Mutating a nanobody against a Parcubacteria GAF domain-containing protein

The target was a GAF domain-containing protein from an unclassified member of the Parcubacteria group, and its sequence may represent just one domain.

Target sequence: MSINFNSAIKGIMRSVIAGEEIEPEMIHECAFYADRLVLFEVYENEQGIPFCKLSGGIPYDQHLIGLDEELKNHPDLEAVYQKVFSGNGESESILEIENPRDNPLTSYFREIIENTGIKKIIYLPLVRRMSSGQKKLVGIIVIDVCDISLTQEKRCALIALKNFFSLVLSRDDIVFSTDPQKHNWILSAKTGRDLQSA

Starting nanobody: EVQLVESGGGLVQAGGSLGLSCSASGLSSDAPMNGWYRQAPGKQREFVARIFNDGSTNYADTVKGRFTISRDNAKNTVYLQMNSLKPEDTAVYYCSSTDDDLEAYWGQGTLVTVSS

Predicted structure:
């Protein structure tokens, strides 16, 4: 079946407009059905220390359930965070690690890499832009692929996906899931009330 | 060209101390992450310590309280102070650095031998 980025994006837009959950499968389709896909919420505690919290993933990974810890415990995510705030003024871009088995940023989960055959990891930083002009990292989509080749077309599509979700997450009525036992990734504030009543 | 050169390895008695250093060339002094890893004979390379650009650190549980990683940005040099050394700390110690594009660089390693 052919990947249809435009159709998947339209599906996500309909869910946002209708106040419905954004289905993880729609995000997976936009990521050309990558071998693994994970969404982390990024937030800061009262002391300004960044944390990451699992929002969702495909395939389901029970080892990630309940993950909510300091960002620096995930050196790859911490490096993405630091890149966002480096002050280089460079474009919002995706970040890539080839051959993650041997990279010090990703070797902390070497067993998963070896068991799945992952050859490349792609990071999509989700950045909210405040009215002040200040940037805030609010999430990271992590895309794991067994095929090291990434065409320029797919790279451009991933950049578009990153920018689209950054805009979606800038809305006050879109929130990350707060239910650690659910695998719903991103909720409309409207559906959040409905989910609590169900 | 990026080059990382470790120094300070050698033979030390158990309970002793040793300081390692890692000089970088071809990398900016604001690299997002620097680290130390070690490999004992017949084992896989394992994490020892890392330091991020903002100065925050992580340590392996086996070295916490005994080892300290630090960084001198002016000299583009990363240090590992190892105290209360045990025979189990015997290994080749490698420094690592990552650049802004998340590419990894490794040094050649320096041997630390802790005799009982």

The site on the target included a helical stretch carrying Lys72, Pro75, Glu78, Ala79, Gln82 and Lys83, the strand residues Leu95, Ile97 and Tyr123, and a loop containing Asn103, Pro104 and Leu105. The nanobody's CDR2 lay against the helical stretch, while CDR3, with parts of CDR1 and the framework, covered the strands and loop. Numbering is sequential along each chain and follows no antibody scheme. Every structure and outcome here reflects a computer model's picture of the interface, and none was measured in a lab.

1. Phe52Leu + Asn58Tyr was predicted to impair binding severely relative to the starting design. In CDR2, Phe52 had rested against the target's Pro75 and Glu78, while Asn58 only grazed target Lys72 and Asn73. The mutant could not be placed reliably, so its contacts are unknown. Leucine may have been a poor substitute for a flat ring against proline, but the larger side chain at 58 could also have contributed.

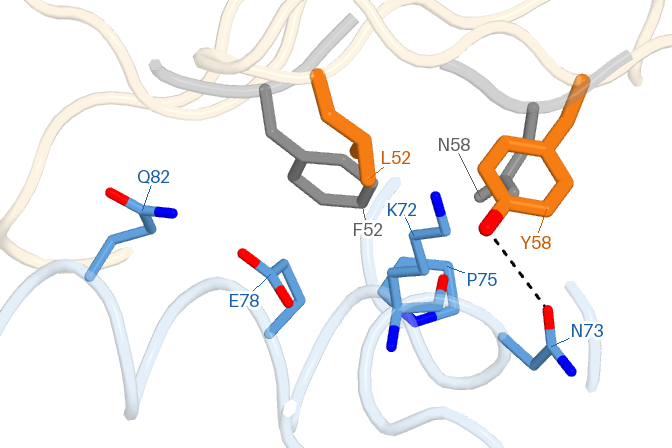
Phe52Leu + Asn58Tyr, with old side chains in gray, new ones in orange, and target residues including Lys72, Pro75 and Glu78 in blue. These views use one predicted model apiece and draw its polar contacts as dashes; the discussion ignores those that don't recur across predictions.

2. With Arg50Ile + Phe52Val, computed binding went down sharply. Both original CDR2 residues had leaned on target Pro75, and no dependable binding mode emerged without them. The replacements are hydrophobic, but their short, β-branched side chains may have lacked the reach to cover that proline.

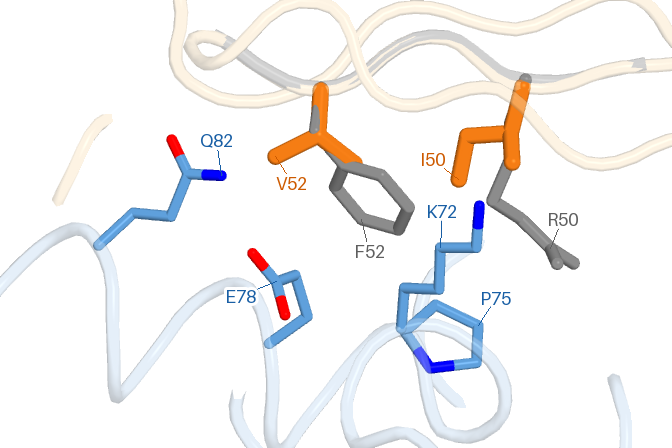
Arg50Ile + Phe52Val laid onto the earlier design's pose, near target Lys72, Pro75, Glu78 and Gln82.

3. Phe52Leu + Thr98Leu was predicted to be strongly deleterious. It removed the CDR2 ring from target Pro75 and Glu78 and enlarged a CDR3 residue that had sat against target Leu105. The resulting complex was too uncertain to interpret. Phe52Leu had now appeared in two poor mutants, which cast suspicion on it without isolating its effect.

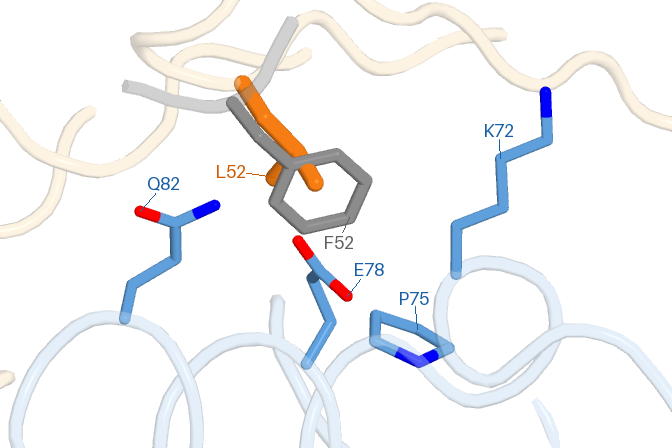
Phe52Leu beside target Lys72, Pro75, Glu78 and Gln82.

4. Leu102Arg + Ala104Gly lowered computed binding by a wide margin. In CDR3, Leu102 had nestled among the target's Leu95, Ile97, Leu105 and Tyr123, with a backbone hydrogen bond to Asn103. Binder Ala104 had touched target Asn103 and Pro104. The mutant had no trustworthy placement, plausibly because arginine brought a charge to a hydrophobic patch while glycine removed a packing methyl group and loosened the backbone.

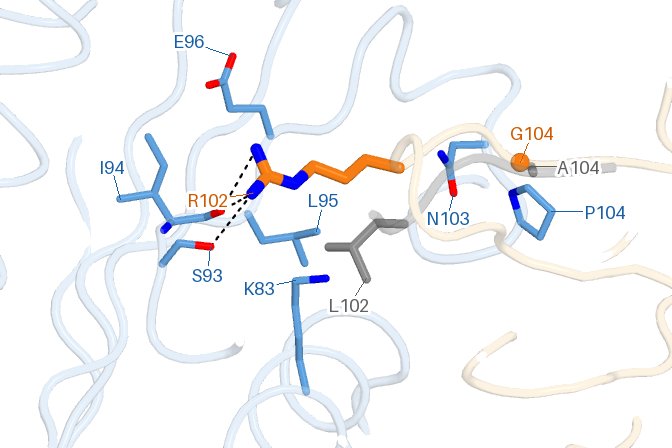
Leu102Arg + Ala104Gly with target residues including Leu95, Glu96, Asn103 and Pro104.

5. Ser56Met + Asp100Thr was predicted to impair binding, though less drastically. In CDR2, Met56 packed against target Lys72, which serine had only brushed. In CDR3, Asp100 had been at the fringe of target Lys83, Asn88 and Leu95, whereas Thr100 made a backbone hydrogen bond to Lys83. Both look like gains, so the contacts did not explain the decline.

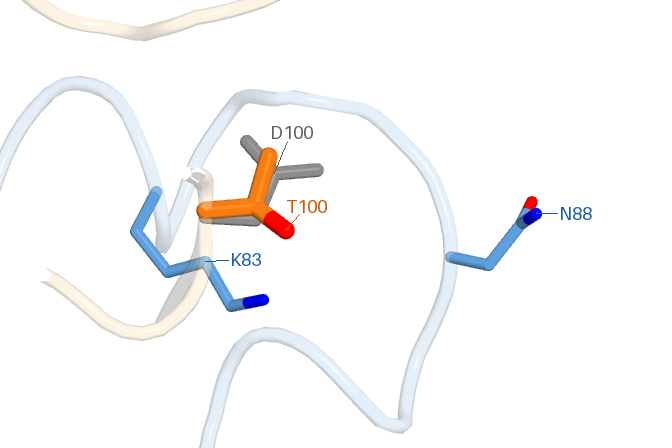
Asp100Thr near target Lys83 and Asn88.

6. Computed binding fell steeply for Arg50Gln + Thr98Ser. Binder Arg50 had covered target Pro75, and binder Thr98 had met target Leu105. The mutant's position on the target was left uncertain. Both side chains became smaller, so packing may have thinned on both sides of the site at once.

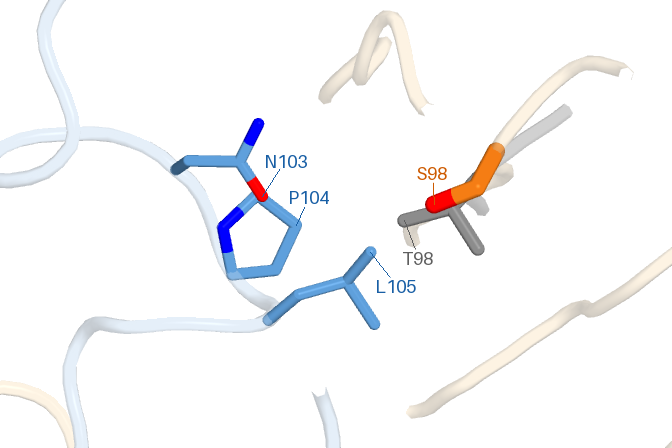
Thr98Ser next to target Asn103, Pro104 and Leu105.

7. Phe52Arg + Asn53Ser was predicted to be highly deleterious. These CDR2 neighbours had supplied the ring against target Pro75 and Glu78 and a backbone hydrogen bond to target Gln82. No reliable complex was obtained. Serine can in principle keep a backbone bond, which makes the lost ring the likelier cause, although the two effects were not separated.

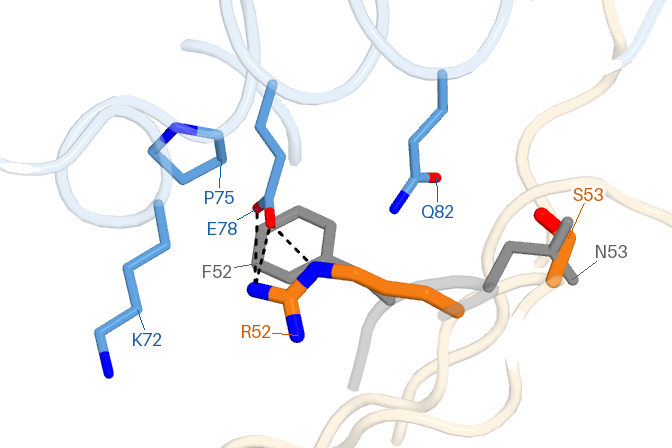
Phe52Arg + Asn53Ser with target Lys72, Pro75, Glu78 and Gln82.

8. Asp100Trp + Ala104Leu sent computed binding far down. Unlike the loosely engaged aspartate, Trp100 lay against the target's Gln82, Lys83 and Ser86 and made a backbone hydrogen bond to Lys83. Binder Leu104 still touched target Asn103 and Pro104. However, binder Met33 and Ser96 both lost contact with that proline, and binder Leu102 lost its backbone bond to target Asn103. The added bulk seems to have bought peripheral contacts at the cost of a close fit around the target loop.

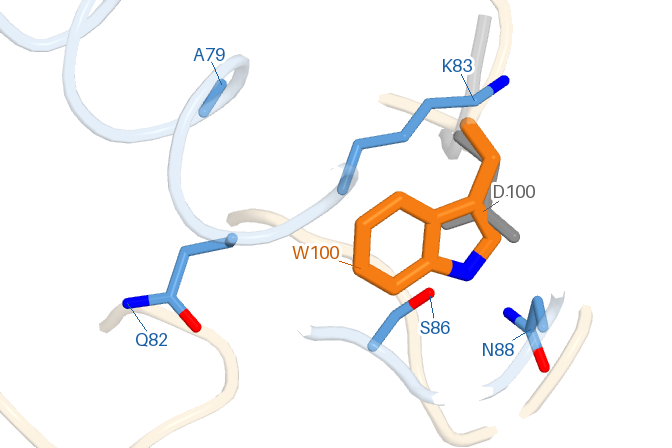
Asp100Trp among target Ala79, Gln82, Lys83, Ser86 and Asn88.

9. Asn53Asp + Asp101Gly was predicted to impair binding greatly. Binder Asn53 had made a backbone hydrogen bond to target Gln82, which Asp53 scarcely reached. CDR3 position 101 stayed in marginal contact with target Glu96. The lost bond may have mattered, as may the extra negative charge beside binder Asp54 or a more flexible CDR3.

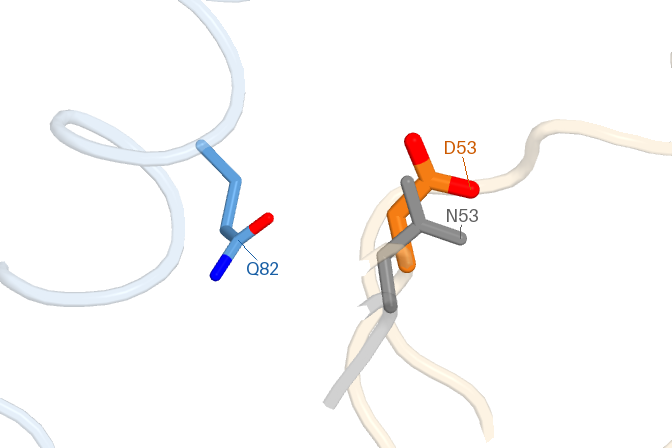
Asn53Asp beside target Gln82.

10. For Arg50His + Asp54Trp, the drop in computed binding was large. His50 kept the contact with target Pro75. In CDR2, Asp54 had packed against and hydrogen-bonded to target Gln82 while sitting near the like-charged Glu78. Trp54 touched both and hydrogen-bonded to Glu78 instead. Binder Phe52 also gained target Ala79, but binder Leu102 came away from target Leu95. Removing a charge repulsion was therefore not enough, perhaps because the fit suffered at the hydrophobic patch.

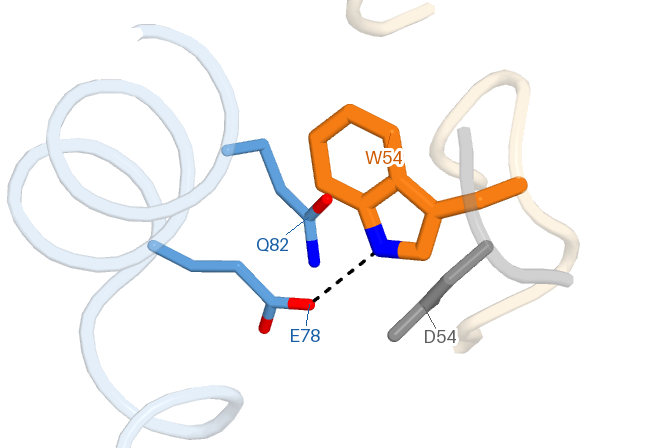
Asp54Trp with target Glu78 and Gln82.

11. Phe52Arg + Asn58Glu was predicted to be very deleterious. Arg52 touched target Glu78 and formed a salt bridge with it but no longer covered Pro75, while binder position 58 still only skimmed target Lys72. Binder Leu102 picked up target Ala79, but binder Met33 left target Pro104. Binder Asp54 moved away from target Glu78 and lost its hydrogen bond to Gln82. An exposed salt bridge apparently did not repay these losses, and the starting nanobody remained the best design so far.

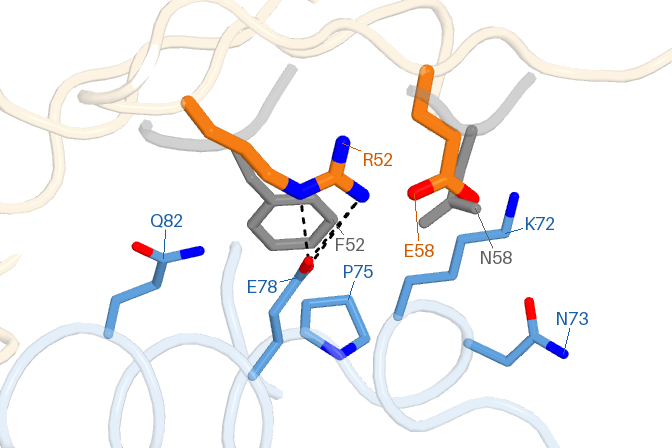
Phe52Arg + Asn58Glu near target Lys72, Asn73, Pro75, Glu78 and Gln82.

12. Ser96Ala + Asp100Gly was predicted to improve binding. In CDR3, Ala96 packed against target Pro104 as serine had, and a methyl group may suit that nonpolar ring better than a hydroxyl. Gly100 replaced aspartate's glancing contacts with a backbone hydrogen bond to target Lys83. Threonine and tryptophan had made the same bond in poorer mutants, so it cannot alone explain the gain, though glycine's small size or backbone freedom may have helped. Both mutations were carried forward.

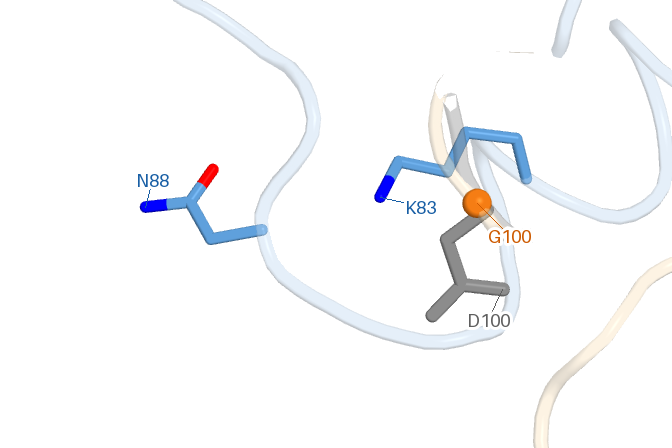
Asp100Gly with target Lys83 and Asn88.

13. Gly100Thr + Ala104Val took computed binding far below that of the new best design so far. Thr100 kept the backbone bond to target Lys83, and Val104 stayed against target Asn103 and Pro104. Between them, binder Leu102 lost its backbone bond to target Asn103 and its contact with Tyr123. That bond had also vanished in mutant 8, suggesting that extra bulk at binder position 100, 104 or both displaced CDR3.

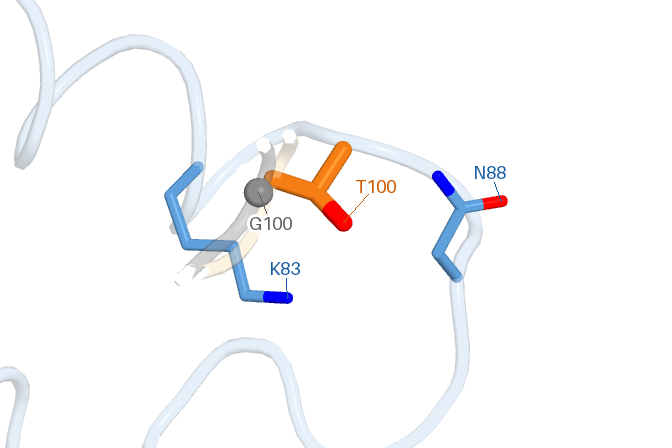
Gly100Thr beside target Lys83 and Asn88.

14. Phe52Arg + Ala96Ser was predicted to impair binding heavily. It removed a ring that by then touched target Pro75, Glu78 and Gln82, and restored serine at the position facing target Pro104. No convincing arrangement of the complex was found. The reversion may have cost something, but the result also matched the other mutants carrying Phe52Arg.

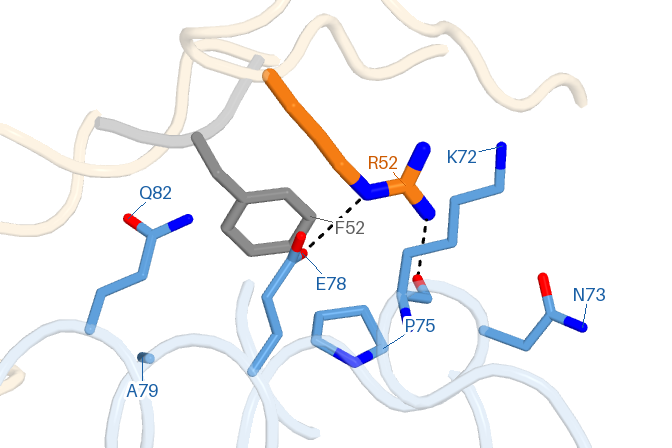
Phe52Arg with target residues including Pro75, Glu78, Ala79 and Gln82.

15. With Ser56Thr + Thr57Leu, computed binding went up. In CDR2, Thr56 packed against target Lys72, where serine had hardly made contact, and Leu57 preserved the backbone hydrogen bond to that lysine. Binder Asn58 gained a hydrogen bond to the same lysine's backbone and binder Phe52 reached target Ala79, although binder Gly100 lost its bond to target Lys83. Met56 had also touched the lysine in a poorer mutant, so the benefit may have come from better seating of CDR2 as a whole. Both mutations were kept.

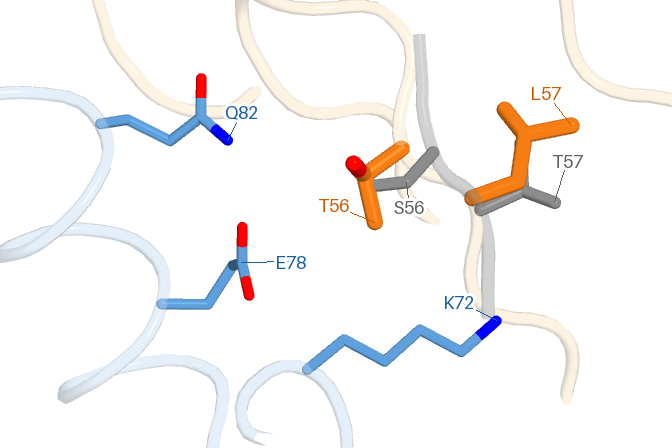
Ser56Thr + Thr57Leu near target Lys72, Glu78 and Gln82.

16. Phe52Arg + Leu102Phe was predicted to be severely deleterious compared with the best design so far. Binder Phe52 had spanned target Pro75, Glu78, Ala79 and Gln82. Binder Leu102 had sat among target Leu95, Ile97 and Leu105, with its backbone bonded to Asn103. The mutant could not be positioned with confidence. Phenylalanine may have been too large at 102, but Phe52Arg could have accounted for the loss by itself.

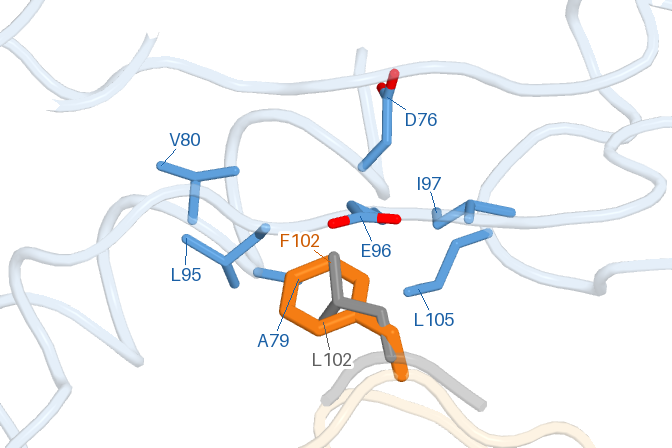
Leu102Phe among target residues including Ala79, Leu95, Ile97 and Leu105.

The best design overall was mutant 15, which carried Ser56Thr + Thr57Leu + Ser96Ala + Asp100Gly. It was predicted to bind better than the starting nanobody, and its interface was modelled with confidence.

Final nanobody: EVQLVESGGGLVQAGGSLGLSCSASGLSSDAPMNGWYRQAPGKQREFVARIFNDGTLNYADTVKGRFTISRDNAKNTVYLQMNSLKPEDTAVYYCASTDGDLEAYWGQGTLVTVSS

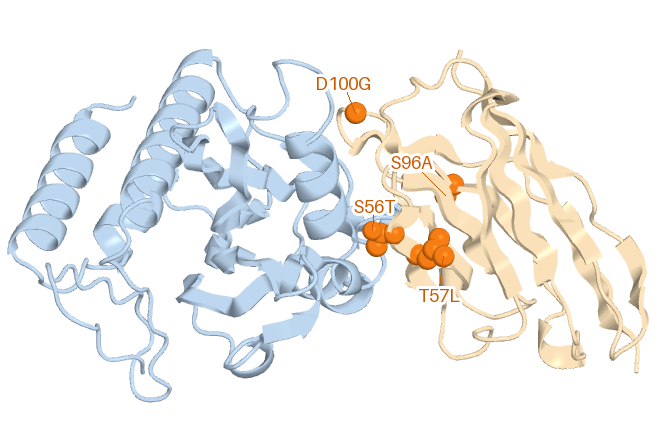
The whole final complex, with the target in pale blue, the binder in pale orange and the side chains that differ from the start as orange spheres.

Along the target's helical stretch, the predictions favored an aromatic ring at binder position 52, with Arg50 beside it on target Pro75. Every mutant that replaced either fared much worse, although each carried a second mutation. The preferred CDR2 also kept Asp54 hydrogen-bonded to target Gln82, despite the nearby Glu78, and held target Lys72 through packing by Thr56 and hydrogen bonds from Asn58 and the Leu57 backbone. In the final model, CDR1 added a salt bridge from Asp30 to target Lys83 and packing from Pro32 onto target Ala79.

At the strands and loop, the predictions favored leucine at binder position 102, with its side chain on target Leu95, Ile97 and Leu105 and its backbone bonded to Asn103. Target Pro104 was best enclosed by a mostly nonpolar mix of large and small binder residues: Met33, Tyr37, Ala96, Thr98, Ala104 and Trp106. The two framework aromatics also hydrogen-bonded to the target backbone. Overall, the predictions favored keeping binder positions 96, 100 and 104 small, and avoiding aliphatic or charged replacements at 52, a charge at 102, and new peripheral contacts that loosen the fit around the target loop.